This site on a PIN domain-containing protein from an Acidobacteriota bacterium poses a problem of mixed chemistry. Its helices present phenylalanine, leucine and isoleucine side chains, with charged and polar residues among them. A binder has to cover the nonpolar surface while leaving those polar groups with either a partner or access to water.

Target sequence: MKVHVLDANALYRFLTGGPGAEAVGRLFKGARDAEQPLRMSVVNWGEVYYTIARAQGFTETAKIMERVKLLPLAILEAGEAVTTRAAKLKAGYGLHYADCFAAATTPAGGVLVTSDTKDFKRIPGLRILSLPEHTGQSRGS

Starting design, a 65-residue minibinder: EEDFIDEEFLKLFAKVGQKFGHGNDKERLKQFIKILAILAEILGDPPPDPDIIKKVFDEVKNEKK

Predicted starting complex, target first:
């Protein structure tokens, strides 16, 4: 079974009910049924964290994100090896650094789940599952 | 044994739906109900009663006044 990796926007859309939330929900159901969690870089986890924290404050965000951990989602650490891969992607293709961690976290034969396919398509050999785009959606930075 | 989606869970995620949902209150509520149904299925819980979800959603809105 293919490994699916979420970027920050994919998780955020699921949590907020935005475009593609149902597709991410189906991936979570499949991950639970297969006992094979979706994966996410801790760097992209941090992006969701601070996006919610800016609006909800740290106490509420900590509680929310602890409940999110009940989902079949493995948050992967950013050690030296994955960071070096992300740095090479940054230098080679010029994506935002956090996006480079999403790509670097995606194993060979795995699939990156994202709504921002234009940037990620610059990376050769990266498999992408595209979420629907939504007019007027803010991506926060 | 215990349900994962309790009143505290509903309150926490209602704040997300009120703050970050798209559209008017009616549309955001619909989005929130749908996501909770998906979460309940993933977590193995019964889907929350939409009337209870609405009450929690409205309570969170009133806390912002």
């Amino acid at each position: 079974m293919k490994v699916h990796v979420l970027d920050a926007n994919a998780l955020y859309r699921f949590l907020t009910g935005g475009p593609g939330a149902e597709a991410v929900g189906r991936l979570f159901k499949g991950a639970r049924d297969a006992e094979q969690p979706l994966r996410m870089s801790v760097v992209n986890w941090g992006e969701v964290y601070y996006t919610i924290a800016r609006a909800q404050g740290f106490t509420e965000t900590a509680k929310i994100m602890e409940r999110v951990k009940l989902l079949p989602l493995a948050i992967l650490e950013a050690g030296e090896a994955v960071t070096t891969r992300a740095a090479k992607l940054k230098a080679g293709y010029g994506l935002h650094y956090a996006d480079c961690f999403a790509a670097a976290t995606t194993p060979a034969g795995g699939v990156l789940v994202t709504s921002d396919t234009k940037d990620f398509k610059r990376i050769p050999g990266l498999r992408i599952l595209s979420l629907p785009e939504h007019t007027g959606q803010s991506r926060g930075s | 044994e215990e349900d994962f989606i309790d009143e505290e869970f509903l309150k926490l995620f209602a704040k997300v739906g009120q703050k970050f949902g798209h559209g008017n209150d009616k549309e955001r509520l619909k989005q929130f109900i749908k996501i909770l149904a998906i979460l309940a299925e993933i977590l193995g819980d019964p889907p929350p009663d939409p009337d209870i979800i609405k009450k929690v959603f409205d309570e969170v809105k009133n806390e912002k006044k």

The binder's first helix lies against the target's Ile64 and reaches Tyr12 and Ile52, while its second covers the target's Phe14 and Leu71. All structures and binding effects here are computed, not measured, and could be mistaken. Each candidate is made from the current lead, initially the starting design.

## Candidate 1: positions 12 and 34

In this binder, Leu12→Phe with Lys34→Ala is predicted to reduce binding sharply. In the lead, Leu12 rests against the target's Lys63 and Ile64, and Lys34 forms a salt bridge with the target's Glu22. The variant cannot be placed reliably, so crowding by the ring and loss of the charge pair are only possible explanations. Neither substitution is kept.

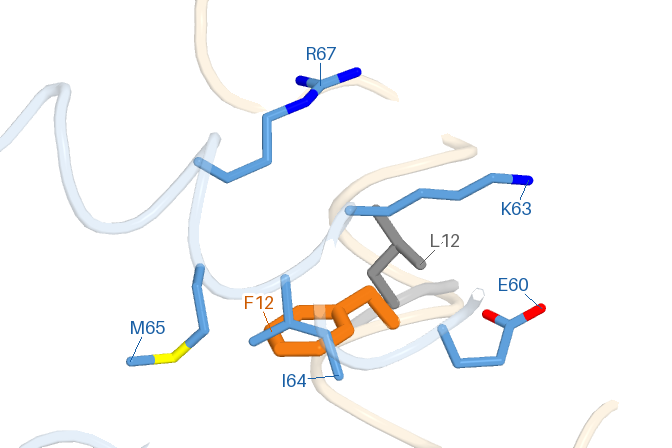
Leu12→Phe, laid onto the earlier design's pose, with the old side chain gray, the new one orange and target residues including Lys63 and Ile64 blue. These views use one predicted model apiece and draw its polar contacts as dashes; a bond that most other predictions lack is treated as absent in the text.

## Candidate 2: positions 6 and 42

What Asp6→Asn with Ile42→Glu does to modelled binding is reduce it greatly, and the lead stands. The binder's Asp6 pairs with the target's Arg67, and its Ile42 sits among the target's Phe28, Leu71 and Pro72. No dependable complex emerges for the variant. Neutralizing the aspartate could be costly, as could putting a carboxylate in nonpolar surroundings.

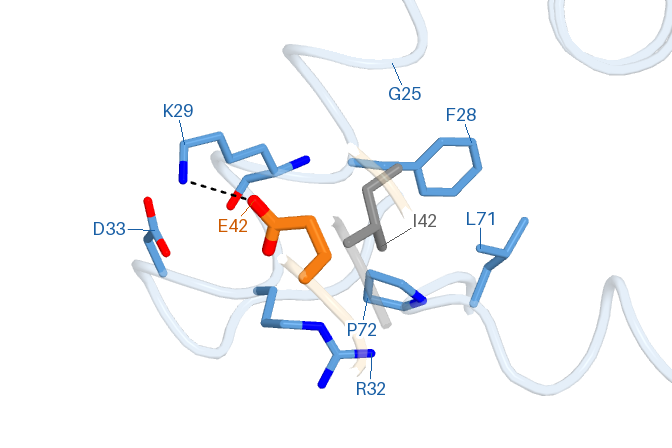
Ile42→Glu, with target residues including Phe28, Arg32, Leu71 and Pro72.

## Candidate 3: position 13

The Phe13→His variant is predicted to be a far weaker binder than the current lead and is set aside. The original ring touches the target's Leu15, Ile64, Arg67 and Val68. Histidine is also aromatic, but smaller and much more polar. Its placement is uncertain, though the result suggests that this patch needs hydrophobic bulk that an imidazole ring cannot supply.

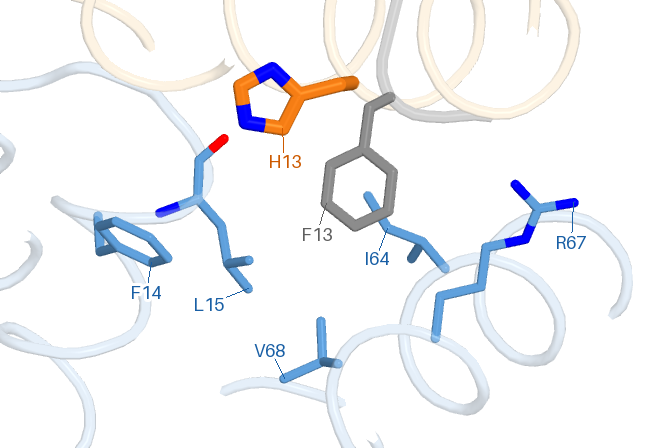
Phe13→His among the target's Phe14, Leu15, Ile64, Arg67 and Val68.

## Candidate 4: positions 8 and 9

Against the target, Glu8→Asp with Phe9→Val is expected to perform far worse than the current lead. Both original residues engage the target's Arg67, the glutamate by charge and the phenylalanine by packing. Shorter side chains may fail to reach it, but there is no trustworthy structure to check. Both substitutions are dropped.

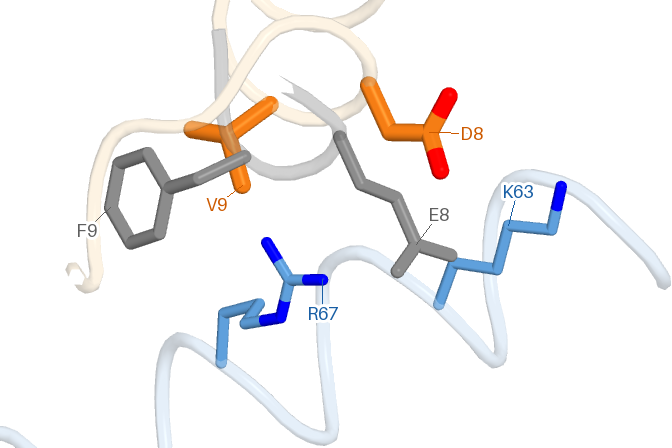
Glu8→Asp and Phe9→Val near the target's Lys63 and Arg67.

## Candidate 5: positions 34 and 41

In this binder, Lys34→Met with Glu41→Gln greatly reduces computed binding, so the lead is unchanged. The original residues form salt bridges with the target's Glu22 and Lys29, respectively. Their replacements are similar in length but neutral, and the variant's position on the target is unresolved. Charge pairing along the second helix probably matters, although neither bridge is tested alone.

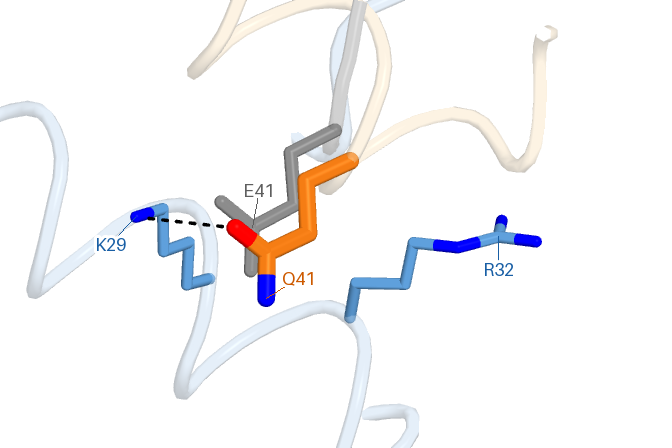
Glu41→Gln beside the target's Lys29 and Arg32.

## Candidate 6: positions 16 and 38

The predicted effect of Val16→Ile with Ile38→Met is to improve binding, and this variant becomes the current lead. The binder's Ile16 meets the target's Thr16 and Ile64, as valine does, with an extra carbon. Its Met38 keeps contact with the target's Phe14 and exchanges Gly25 for Ala21 and Glu22.

Fuller packing by isoleucine or a closer fit by flexible methionine could explain the gain. It comes despite the loss of a backbone hydrogen bond between the binder's Phe4 and the target's Arg67.

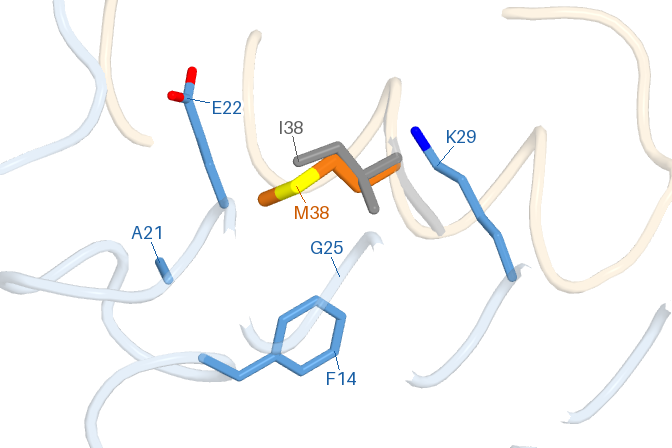
Ile38→Met, with target residues including Phe14, Ala21, Glu22 and Gly25.

## Candidate 7: positions 9 and 16

The variant carrying Phe9→Gln and Ile16→Thr is modelled as a much weaker binder than the current lead and is discarded. The binder's Phe9 lies along the target's Arg67, and its Ile16 against the target's Thr16 and Ile64. The variant has no reliable binding geometry. Both replacements are polar, so lost hydrophobic packing at either position is a plausible cause.

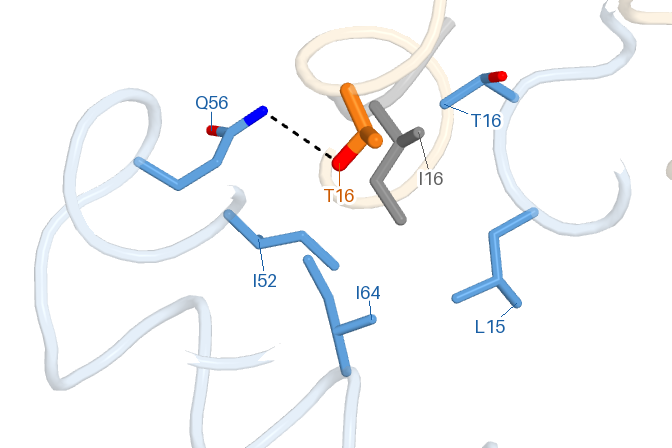
Ile16→Thr, with target residues including Thr16, Ile52 and Ile64.

## Candidate 8: positions 19 and 41

Against the target, Lys19→Asp with Glu41→Asp is predicted to perform better than the current lead, and both substitutions are carried forward. At binder position 19, contact with the target's Ala55 gives way to a hydrogen bond with Gln56, whose amide suits a carboxylate partner. The binder's Asp41 retains the salt bridge to the target's Lys29 but loses a backbone hydrogen bond to Arg32.

The binder's Ile16 also gains the target's Ile52, and its Phe20 gains the target's Gln56. This end of the first helix may be sitting more snugly, though the credit cannot be divided between the substitutions.

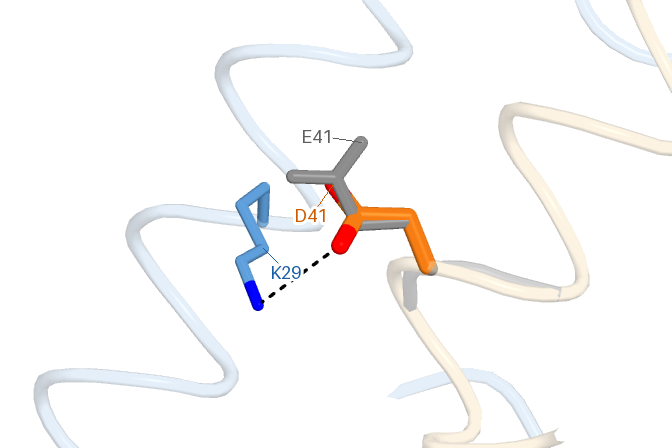
Glu41→Asp beside the target's Lys29.

## Candidate 9: position 35

In this binder, Ile35→Val boosts predicted binding and joins the lead. Isoleucine touches the target's Gly17, whereas valine meets Leu15. The binder's neighbouring Lys34 now settles against the target's Gly17 and hydrogen-bonds to its backbone.

Removing a methyl group may let the second helix approach this target loop more closely. That apparently outweighs the contacts lost between the binder's Phe20 and Met38 and the target's Gln56 and Glu22, respectively.

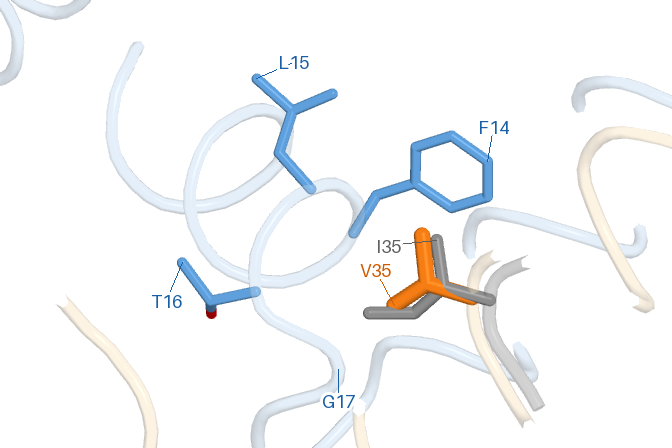
Ile35→Val beside the target's Phe14, Leu15, Thr16 and Gly17.

## Candidate 10: positions 11 and 20

What Lys11→Arg with Phe20→Gln does to computed binding is reduce it, and neither is kept. Binder position 11 has no lasting target contact with either side chain. The binder's Phe20 nestles among the target's Tyr12, Thr51, Ile52 and Ala55, while glutamine touches Tyr12 and Thr16 and hydrogen-bonds to the tyrosine. The new bond probably does not repay the lost ring packing.

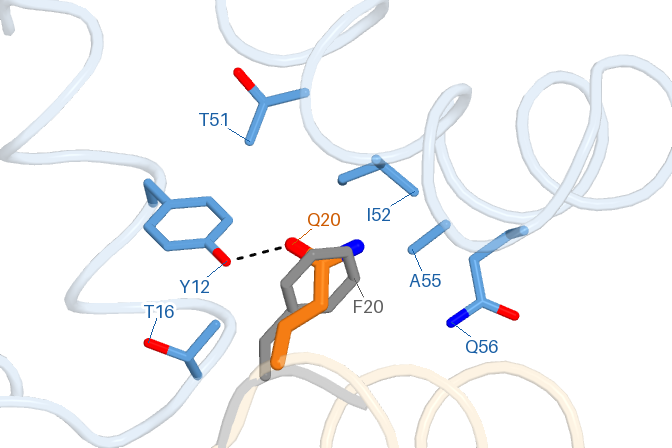
Phe20→Gln, with target residues including Tyr12, Thr16, Ile52 and Ala55.

## Candidate 11: positions 11 and 15

The variant with Lys11→Arg and Lys15→Leu is essentially no different from the current lead in predicted binding, so the lead stays. The binder's Arg11 again finds no steady partner. Its Lys15 makes a salt bridge to the target's Glu60 and a backbone hydrogen bond to Gln56, and leucine replaces these with packing against the same residues.

Elsewhere, the target's Arg67 loses its bridge to the binder's Asp6, and the binder's Phe13 trades the target's Ile64 for Arg67. The exchanges appear to balance.

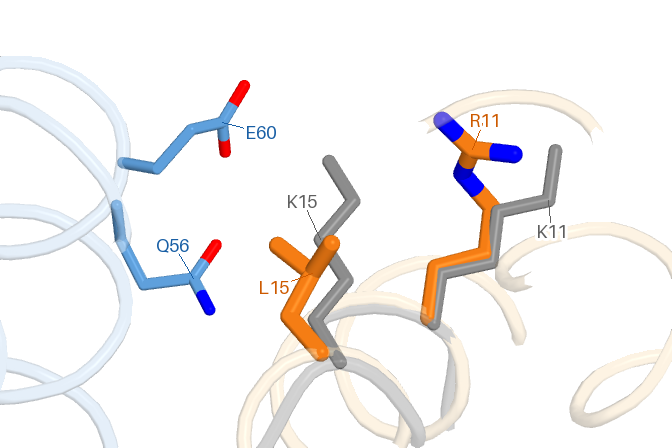
Lys15→Leu and Lys11→Arg, with the target's Gln56 and Glu60.

## Candidate 12: positions 15 and 31

Against the target, Lys15→Leu with Gln31→Lys is expected to perform worse than the current lead and is not adopted. The leucine again lies against the target's Gln56 and Glu60. The binder's Gln31 rests on the target's Gly17, but lysine only grazes that residue and Thr16. The binder's Phe13 and Ile16 also lose the target's Ile64 and Ile52, respectively. Comparison with candidate 11 casts suspicion on the new lysine without isolating it.

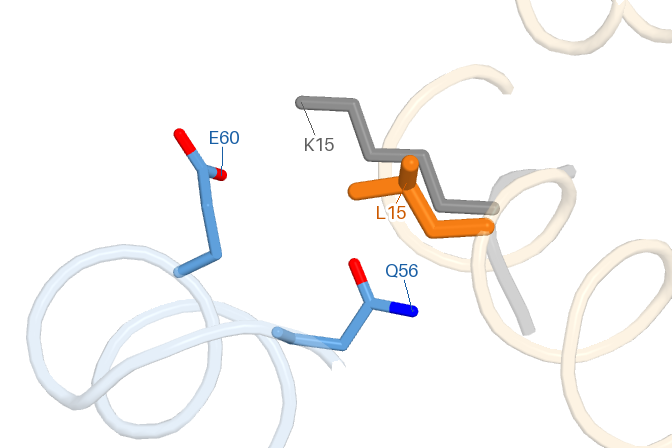
Lys15→Leu beside the target's Gln56 and Glu60.

## Candidate 13: positions 20 and 31

In this binder, Phe20→Gln with Gln31→Lys reduces modelled binding, leaving the lead in place. The binder's Gln20 hydrogen-bonds to the target's Tyr12 and touches Thr16, but gives up the ring's contacts with Thr51, Ile52 and Ala55. Its Lys31 again only skims the target near Gly17. Looser packing is a likely cause, even with a new contact between the binder's Asp19 and the target's Ala55.

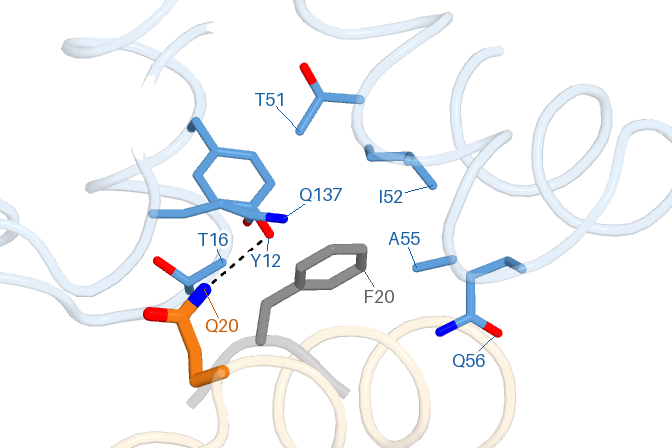
Phe20→Gln, with target residues including Tyr12, Thr16, Thr51 and Ala55.

## Candidate 14: position 20

The predicted effect of Phe20→Gln alone is to reduce binding greatly, and it is rejected. Glutamine again bonds to the target's Tyr12 while abandoning Thr51, Ile52 and Ala55. The binder's Phe13, Ile16 and Gln31 also lose the target's Ile64, Ile52 and Gly17, respectively. Here the loss belongs to a single substitution, which suggests that the ring both fills its own site and helps seat the surrounding interface.

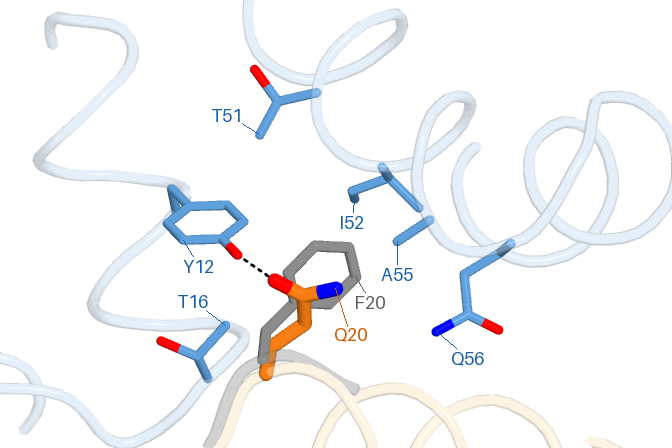
Phe20→Gln among the target's Tyr12, Thr16, Thr51, Ile52, Ala55 and Gln56.

## Candidate 15: position 15

The Lys15→Leu variant is computed to bind about as well as the current lead, which keeps its lysine. Packing against the target's Gln56 and Glu60 replaces the polar bonds, with the same shifts around Arg67 and Ile64 as in candidate 11. The salt bridge to the target's Glu60 therefore seems dispensable, at least when leucine covers the same surface.

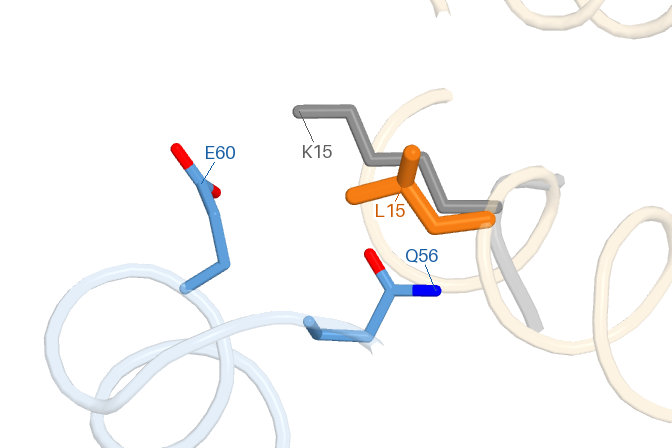
Lys15→Leu, with the target's Gln56 and Glu60.

## Candidate 16: positions 2 and 20

Against the target, Glu2→Ile with Phe20→Gln is predicted to perform far worse than the current lead and is dropped. Binder position 2 lies in a loop and makes no persistent target contact before or after. The new glutamine touches the target's Tyr12 and Thr16 and repeats its hydrogen bond to the tyrosine. Since Phe20→Gln alone fares similarly, losing the ring is probably explanation enough.

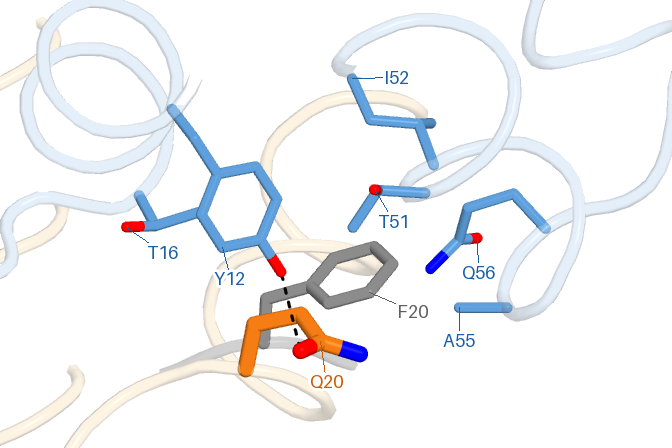
Phe20→Gln, with target residues including Tyr12, Thr16 and Ile52.

## Candidate 17: positions 15 and 20

In this binder, Lys15→Leu with Phe20→Gln is expected to reduce binding, and the lead holds. The leucine contacts the target's Gln56 and Glu60, this time preserving the backbone hydrogen bond to Gln56. The glutamine has no stable hold on the target, so the missing ring packing is again the likely cost. The contacts do not explain why the penalty is milder here, and in candidates 10 and 13, than with Phe20→Gln alone.

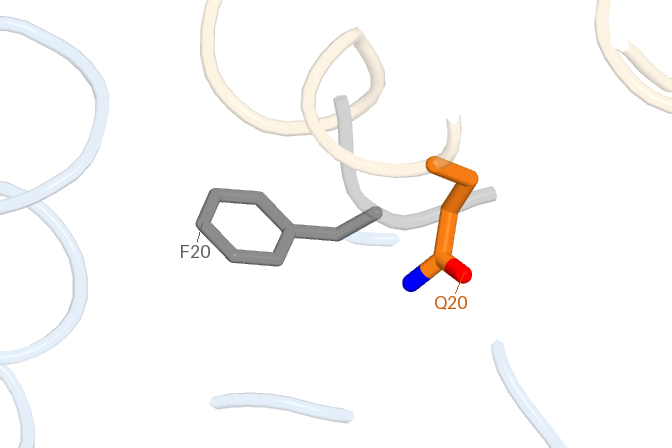
Phe20→Gln, with the old binder laid onto the new pose and no target residue near enough to draw.

## Candidate 18: positions 8 and 39

What Glu8→Tyr with Leu39→Val does to predicted binding is reduce it sharply, and neither is retained. Tyrosine gives up the salt bridge to the target's Arg67 for packing and a hydrogen bond with Lys63. Valine keeps leucine's contact with the target's Phe14 but no longer reaches Leu71.

The binder's Phe4 gains contact with the target's Arg67, while its Phe20 and Lys34 lose the target's Ile52 and Gly17, respectively. The lost charge pair, the shorter hydrophobic side chain or both could be responsible.

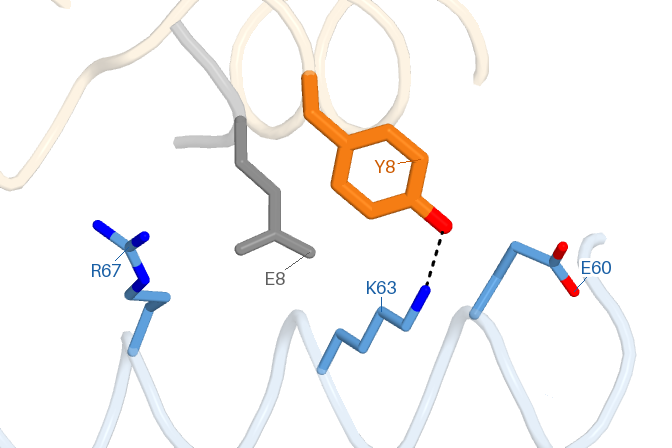
Glu8→Tyr near the target's Glu60, Lys63 and Arg67.

## The resulting design and what the site favors

The best design overall is candidate 9, which carries Val16→Ile, Lys19→Asp, Ile35→Val, Ile38→Met and Glu41→Asp. It is predicted to bind far better than the starting design, and its interface is modelled with confidence.

Final sequence: EEDFIDEEFLKLFAKIGQDFGHGNDKERLKQFIKVLAMLADILGDPPPDPDIIKKVFDEVKNEKK

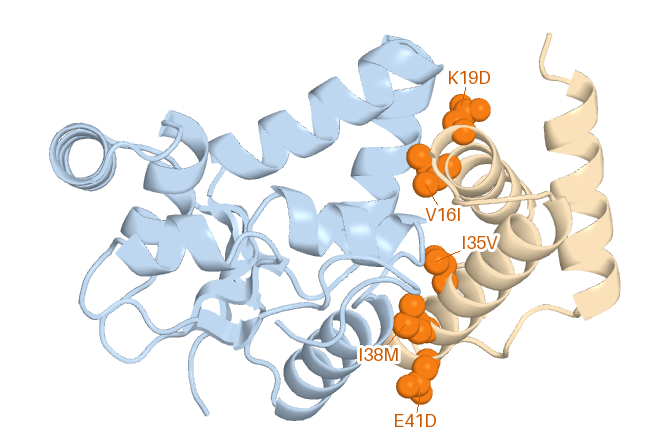
The whole final complex, with the target pale blue, the binder pale orange and the side chains that differ from the start as orange spheres.

The predictions favor phenylalanine at binder positions 13 and 20, the former against the target's Leu15 and Ile64 and the latter among Tyr12, Thr51, Ile52 and Ala55. They also favor valine over isoleucine at binder position 35, beside the target's Leu15. Each of these preferences rests on a single substitution.

Paired substitutions give less specific support for the binder's nonpolar Phe9, Leu12, Ile16, Met38, Leu39 and Ile42. With the same caution, the predictions favor acidic binder residues at 6 and 8 for the target's Arg67, lysine at 34 for its Glu22, aspartate at 41 for its Lys29 and aspartate at 19 for its Gln56. Binder position 15 accepts lysine or leucine, and glutamine is the safer choice at 31.

The changes to avoid, as modelled, are polar replacements for the hydrophobic anchors, even when they add a hydrogen bond, and probably the removal of charges facing the target's Arg67, Glu22 and Lys29. The predictions favor a binder that keeps those anchors and charge pairs and makes modest adjustments to the side chains around them.